# Design review: a nanobody against Loigolactobacillus arsenate reductase

The nanobody covered a largely helical surface of arsenate reductase from Loigolactobacillus, where leucines and alanines lay alongside a short loop and several positively charged side chains. Structures and binding effects alike came from a prediction model and are plausible estimates, not measurements.

Target sequence: MMIQMYFHTSDPAKNKMARWFQQHQISLQSRNILRQPLTRPEIKHLFLMTANGSDDLLAKRSKATQALALDLEKLSFNQLVALIQKHPQILKNPIVFDDRSLLTGFNLEKVGVFIPQKQRKKERRSLFDQLYSAELI

Starting nanobody: QVQLVESGGGLVQAGGSLRLSCGASGTTSSIILMGWYRQASGKQRELVASISSDGNKYYADSVKGRFTISRDNAKNTVYLQMNSLKPEDTAVYYCKASPFVGSDLDEYWGQGTQVTVSS

Computed backbone of the complex, before any changes:
Amino acid sequence: MMIQMYFHTSDPAKNKMARWFQQHQISLQSRNILRQPLTRPEIKHLFLMTANGSDDLLAKRSKATQALALDLEKLSFNQLVALIQKHPQILKNPIVFDDRSLLTGFNLEKVGVFIPQKQRKKERRSLFDQLYSAELI
Amino acid sequence: QVQLVESGGGLVQAGGSLRLSCGASGTTSSIILMGWYRQASGKQRELVASISSDGNKYYADSVKGRFTISRDNAKNTVYLQMNSLKPEDTAVYYCKASPFVGSDLDEYWGQGTQVTVSS
């Protein structure tokens, strides 16, 4: 599956994420969710990929979230999805996922889960070839 | 269909006070969020203050301590008490209401009321 990145702000975390995927030559489909809004099924899919629901996905302390003046825990699930669709800036930024993994914000310790197994094997083989070539005596 | 009617704008000297009102009609649903925005000539519309049906409030930094938002849930009416007014507060003030209709979040705007603060 193609790896997706949803973002609403070109902040340092989004820029670091994009740079990391470019440097590792891993294809990334980027989507500015202010210009191409998320559908409700797409938002529900994000929740299905999380262990902790809104704690994983929502930037609860952001100015955009605080401006709503809402207790998000009192909303039904469908109401929360509708709110996110109208106000995508209450999501953490960026969100990167494929069919197995989801990551919010740039985290160097976790982003490696998106390296394909074929690329990991190639990197190990290249290291072996370098060691073999350097130590012929 | 929700209709919003603002009132209470006008001309006031710097340091004075005004109270804006906005009544919402045409819905039996709870209006989860109501608020005030303003737009000065040639500028983008900006959030001034908001209040939820539970009474939680938010204020923009530029008005904090001078403006107070409140609401009467029985009347579906939101108020903005504006004290210590400055010429920089001159703008058209718009009421916004955001009810849930089922699981859909709707947004409605008033027509605006002019506030002019003379120096």

Residues are numbered sequentially along each chain, with no antibody scheme, and belong to the nanobody unless assigned to the target. Each mutant was built on and compared with the baseline, the best design up to that point.

## p.Ser52Ile, p.Tyr58Met and p.Ser103Glu

In CDR2, Ser52 hydrogen-bonded to the backbone of target Ala69, and Tyr58 rested on target Gln66 and Ala67. In CDR3, Ser103 lay against target Asn78. Predicted affinity was far lower, and the starting design remained the baseline. The mutant could not be placed reliably. Isoleucine lacks serine's hydroxyl, a possible cause, though any of the three substitutions could have contributed.

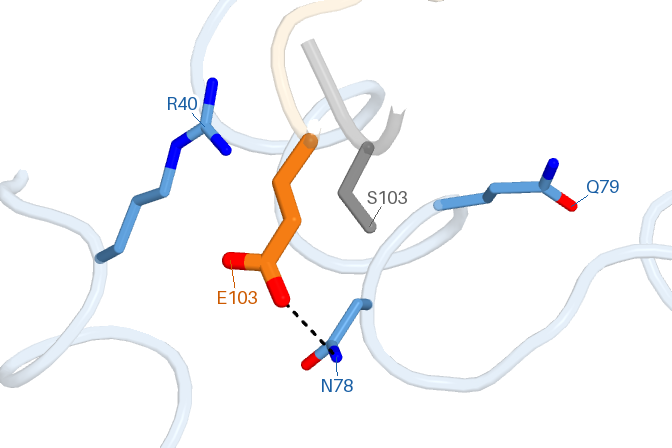
The p.Ser103Glu site with target Arg40, Asn78 and Gln79, showing the old side chain in gray, the new one in orange and target residues in blue. Dashes in these pictures mark polar contacts in a single prediction; a bond that most other predictions lack is treated as absent in the text.

## p.Gly102Arg, p.Ser103Asp and p.Leu105Phe

Within CDR3, Gly102 grazed target Gln79, Ser103 met target Asn78, and Leu105 leaned on target Leu83 and Lys86. This mutant came out ahead in the prediction and became the baseline.

Arg102 found no stable partner. Asp103 hydrogen-bonded to target Asn78 and, through backbone, to target Arg40, while Phe105 extended leucine's contacts to target Ala82 and His87. Both the polar bonds and the broader ring plausibly helped, although their shares could not be separated.

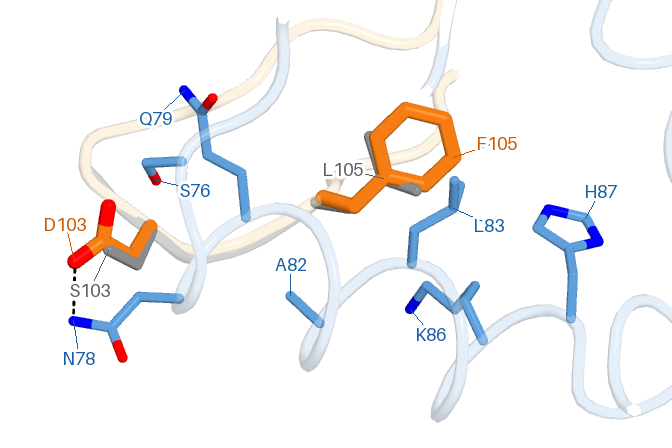
The p.Leu105Phe and p.Ser103Asp sites, with target residues including Asn78, Ala82, Leu83, Lys86 and His87.

## p.Pro99Gln

Pro99, in CDR3, had no lasting contact with the target. Replacing it raised predicted affinity, and the substitution was carried forward. Gln99 made no lasting contact either, so the interface did not explain the gain. Removing proline's backbone constraint may have let the loop settle more comfortably.

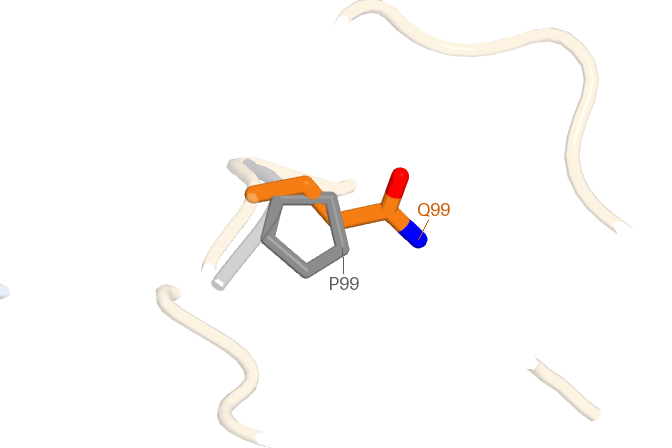
The p.Pro99Gln site, with no target residue near enough to be drawn.

## p.Ser52Pro

Ser52 sat against target Ala69 and hydrogen-bonded to its backbone. The mutant fell behind in the prediction and was dropped. Proline still touched that alanine, but the hydrogen bond disappeared, as did the contact Asn56 had made there. As a lone substitution, this suggested that serine's small polar side chain helped seat CDR2, though proline may also have distorted the loop.

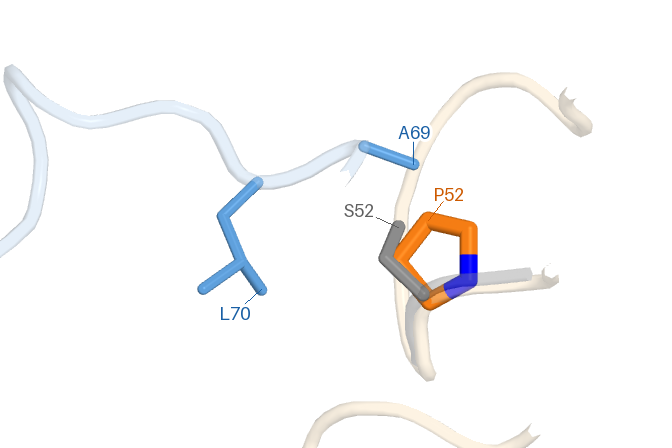
The p.Ser52Pro site beside target Ala69 and Leu70.

## p.Tyr58Trp, p.Asp104Asn and p.Phe105Val

Tyr58 covered target Gln66 and Ala67, Asp104 formed a salt bridge with target Arg40, and Phe105 spanned target Ala82, Leu83, Lys86 and His87. Predicted affinity was lower, so the baseline stood.

Trp58 kept tyrosine's partners. Neutral Asn104 made only a hydrogen bond to the arginine, Val105 fell short of the histidine, and Asp103 lost its hydrogen bond to target Asn78. A looser CDR3 grip seemed the likeliest explanation.

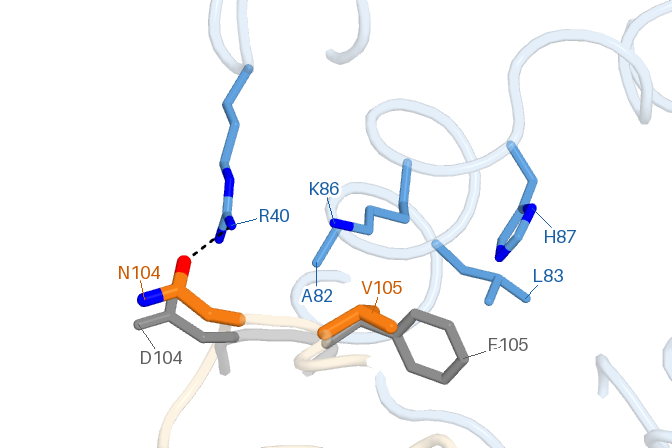
The p.Phe105Val and p.Asp104Asn sites with target Arg40, Ala82, Leu83, Lys86 and His87.

## p.Ser50Gly, p.Asp54Thr and p.Lys57Trp

Along CDR2, Ser50 hydrogen-bonded to the backbone of target Ala67, Asp54 paired with target Lys74, and Lys57 brushed target Ala69. The combination came out behind in the prediction and was not kept. Gly50 and Trp57 only skimmed target Ala69, and Thr54 had no steady partner. Giving up a hydrogen bond and a salt bridge probably accounted for the decline.

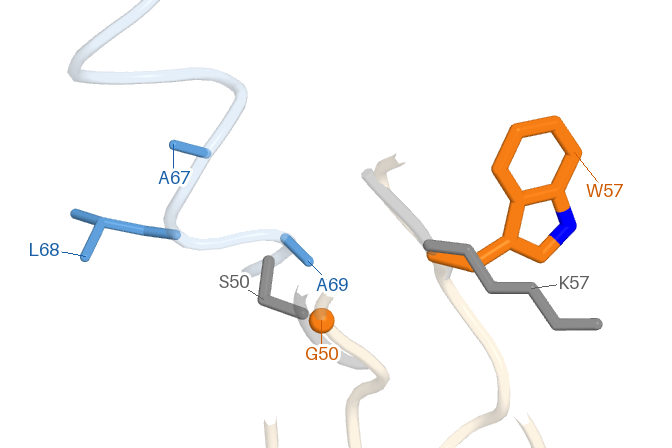
The p.Ser50Gly and p.Lys57Trp sites near target Ala67, Leu68 and Ala69.

## p.Leu33Phe, p.Asp54Ile and p.Lys96Gln

Leu33 in CDR1 contacted target Leu68, Asp54 bridged to target Lys74, and Lys96 in CDR3 just reached target His87. Predicted affinity dropped sharply, leaving the baseline unchanged. Phe33 still met the leucine, whereas Ile54 and Gln96 made no persistent contact. The missing salt bridge was one suspect, but the contacts did not explain so large a fall.

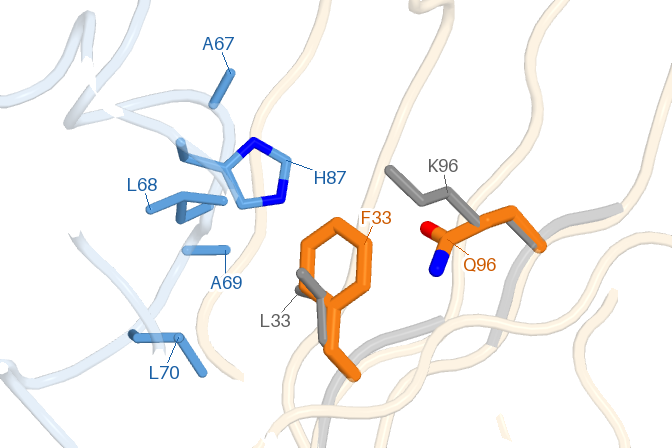
The p.Leu33Phe and p.Lys96Gln sites, with target residues including Leu68, Leu70 and His87.

## p.Ile32Val, p.Leu33Asp and p.Ser50Thr

Ile32 and Leu33 of CDR1 lay on target Leu70 and Leu68, respectively, and Ser50 bonded to the backbone of target Ala67. The prediction put this mutant behind the baseline, which was retained. Val32 and Thr50 preserved their predecessors' interactions, but Asp33 hardly reached either leucine. A carboxylate, costly to strip of water, was probably a poor match for that nonpolar patch.

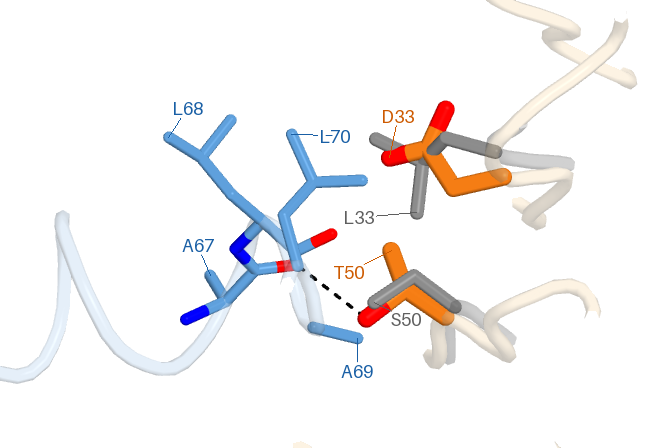
The p.Ser50Thr and p.Leu33Asp sites with target Ala67, Leu68, Ala69 and Leu70.

## p.Asn56Gly, p.Asp103Tyr and p.Asp104Leu

Asn56 touched target Ala69, Asp103 hydrogen-bonded to target Asn78 and Arg40, and Asp104 formed the salt bridge with that arginine. This mutant came out far behind in the prediction and was discarded. No dependable binding arrangement emerged. Removing two negative charges near the arginine may have been costly, although the glycine could also have unsettled CDR2.

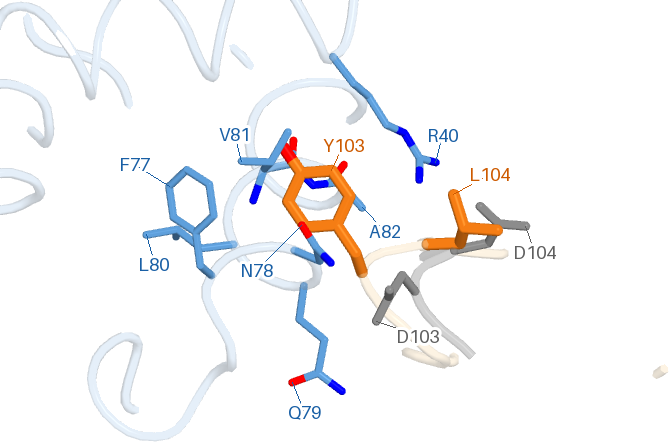
The p.Asp103Tyr and p.Asp104Leu sites overlaid on the baseline pose, with target residues including Arg40, Asn78 and Gln79.

## p.Ile32Thr, p.Asn56Trp and p.Phe100Leu

Ile32 met target Leu70, Asn56 adjoined target Ala69, and Phe100 in CDR3 lay across target Leu75 and Gln79. Predicted affinity was much lower, and none of the substitutions was kept. The pose was too uncertain for contacts to be read. Reduced nonpolar surface at positions 32 and 100, or crowding by tryptophan, could have been responsible.

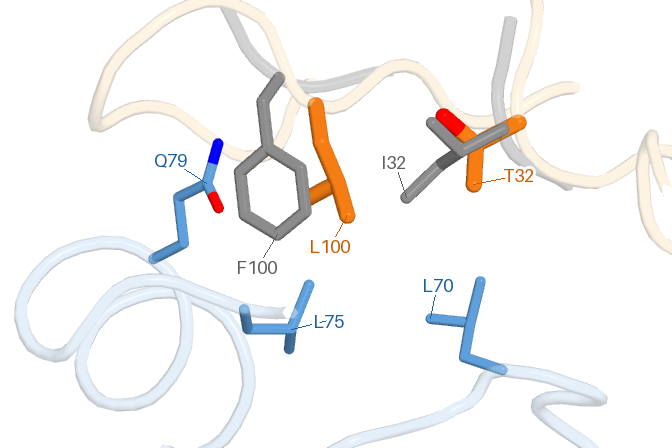
The p.Phe100Leu and p.Ile32Thr sites with target Leu70, Leu75 and Gln79.

## p.Ser52Tyr, p.Arg102Gln and p.Asp104Asn

Ser52 bonded to the backbone of target Ala69, Arg102 lightly touched target Gln79, and Asp104 paired with target Arg40. The baseline held, with the mutant far behind in the prediction.

Tyr52 moved to target Leu70 and Asp71, hydrogen-bonding to the latter's backbone. Gln102 had no steady contact, and Asn104 again made only a hydrogen bond to the arginine. Elsewhere, Leu33 shifted from target Leu68 to Ala69 and Leu70, Ile32 and Leu47 lost their contacts, and Tyr37 gained a bond to the backbone of target Ala67. The bulky tyrosine had probably pushed the interface out of register.

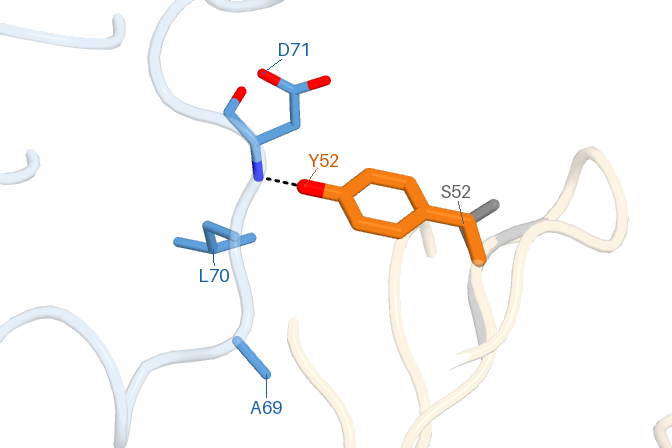
The p.Ser52Tyr site with target Ala69, Leu70 and Asp71, with the baseline nanobody overlaid on the mutant's pose.

## p.Asp54Glu, p.Tyr58His and p.Phe105Asp

Asp54 engaged target Lys74, Tyr58 covered target Gln66 and Ala67, and Phe105 lay over target Ala82, Leu83, Lys86 and His87. A steep fall in predicted affinity left the baseline in place. The model found no convincing pose. Aspartate at 105 plausibly suited the alanine and leucine poorly, despite the nearby lysine, but the longer acid at 54 and smaller ring at 58 were also suspects.

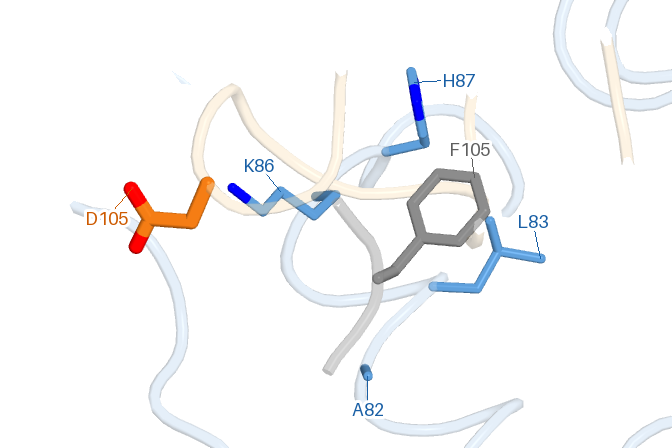
The p.Phe105Asp site overlaid on the baseline pose, with target Ala82, Leu83, Lys86 and His87.

## p.Asp54Ala, p.Tyr58Phe and p.Glu107Ser

Asp54 bridged to target Lys74, Tyr58 rested on target Gln66 and Ala67, and Glu107 in CDR3 touched and hydrogen-bonded to target His87. Predicted affinity went down, and the mutant was set aside. Phe58 kept both contacts without the hydroxyl, while Ala54 and Ser107 lost hold of the target. The two missing polar interactions were the more likely cause.

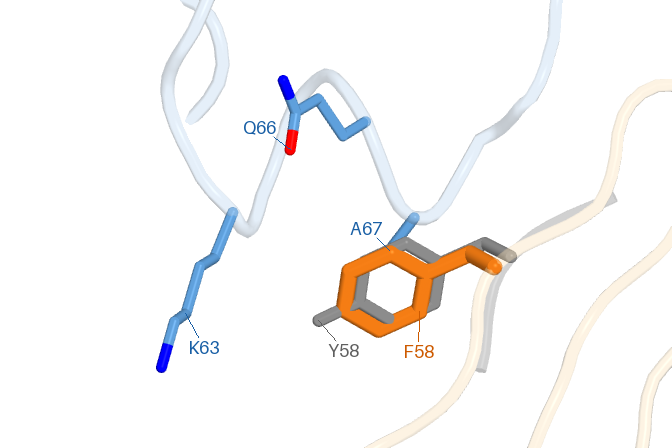
The p.Tyr58Phe site with target Lys63, Gln66 and Ala67.

## p.Ser50Thr, p.Phe100Leu and p.Asp103Tyr

Ser50 bonded to the backbone of target Ala67, Phe100 contacted target Leu75 and Gln79, and Asp103 hydrogen-bonded to target Asn78 and Arg40. In the prediction this mutant trailed by a wide margin, so the baseline stayed.

Thr50 retained its bond, but Leu100 no longer reached target Leu75. Tyr103 kept the backbone bond to the arginine and still touched the asparagine, without hydrogen-bonding to it. The two CDR3 losses probably weighed most.

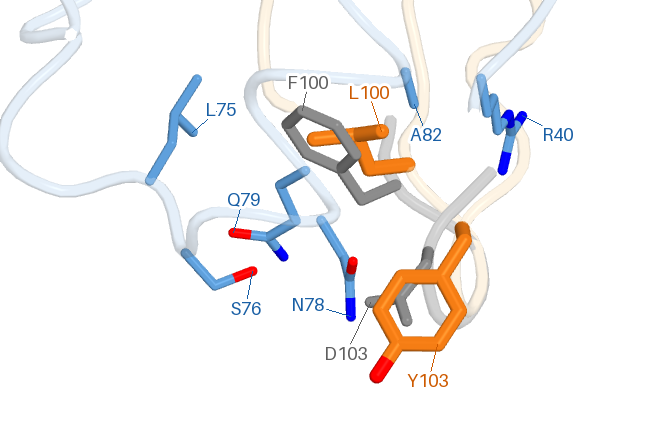
The p.Asp103Tyr and p.Phe100Leu sites, with target residues including Arg40, Leu75, Asn78 and Gln79.

## p.Ser29Phe, p.Leu33Ile and p.Asp106Asn

Leu33 contacted target Leu68, while Ser29 in CDR1 and Asp106 in CDR3 had no stable partners. Predicted affinity was higher, and this mutant became the baseline. Ile33 reached both target Leu68 and Leu70, whereas Phe29 and Asn106 remained unengaged. Isoleucine's branching may have fitted the leucine pair better, though indirect effects of the other substitutions could not be excluded.

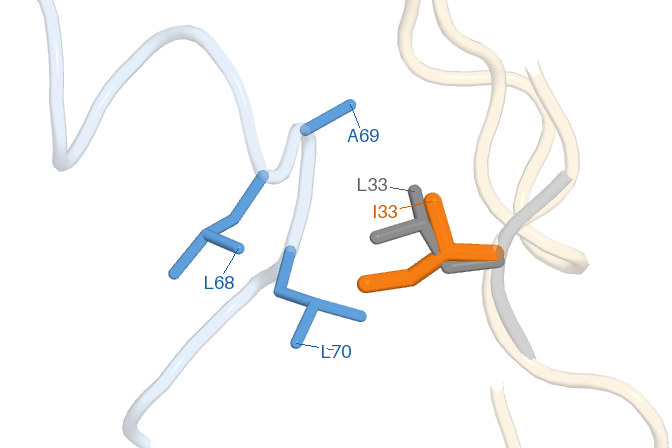
The p.Leu33Ile site with target Leu68, Ala69 and Leu70.

## The final design and the target's preferences

The best design carried p.Ser29Phe, p.Leu33Ile, p.Pro99Gln, p.Gly102Arg, p.Ser103Asp, p.Leu105Phe and p.Asp106Asn. Its predicted affinity was far higher than the starting design's, and its interface was modelled with confidence.

Final nanobody: QVQLVESGGGLVQAGGSLRLSCGASGTTFSIIIMGWYRQASGKQRELVASISSDGNKYYADSVKGRFTISRDNAKNTVYLQMNSLKPEDTAVYYCKASQFVRDDFNEYWGQGTQVTVSS

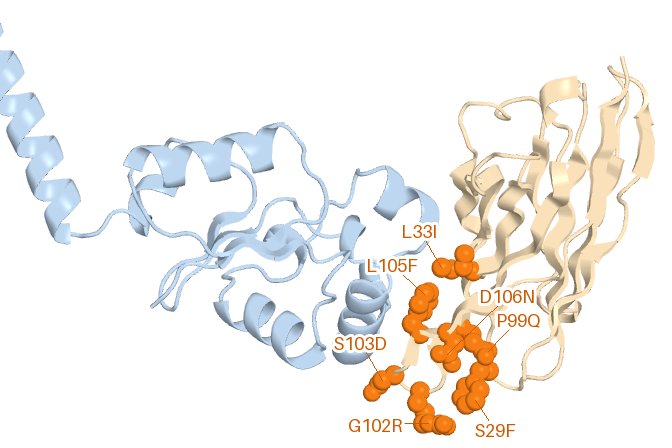
The final complex, with the target in pale blue, the nanobody in pale orange and side chains that differ from the start as orange spheres.

Only p.Pro99Gln and p.Ser52Pro were tested alone, so most preferences were inferred from combinations. The predictions favored branched nonpolar side chains at 32 and 33 against target Leu68 and Leu70, and small hydroxyl side chains at 50 and 52 for the backbone of target Ala67 and Ala69. They also favored aromatic rings: Tyr58 over target Gln66 and Ala67, Phe100 over target Leu75 and Gln79, and Phe105 across target Ala82, Leu83, Lys86 and His87. Glutamine outperformed proline at 99 without a steady contact.

Acidic side chains completed the preferred interface, with Asp54 facing target Lys74, Asp103 target Asn78, Asp104 target Arg40 and Glu107 target His87. Framework Asp61 and Leu47, meeting target Lys63 and Ala67, were never varied. The predictions argued against neutralizing Asp54 or Asp104, putting proline or bulk at 52, shrinking either contacting phenylalanine, or placing an acid at 33 or 105.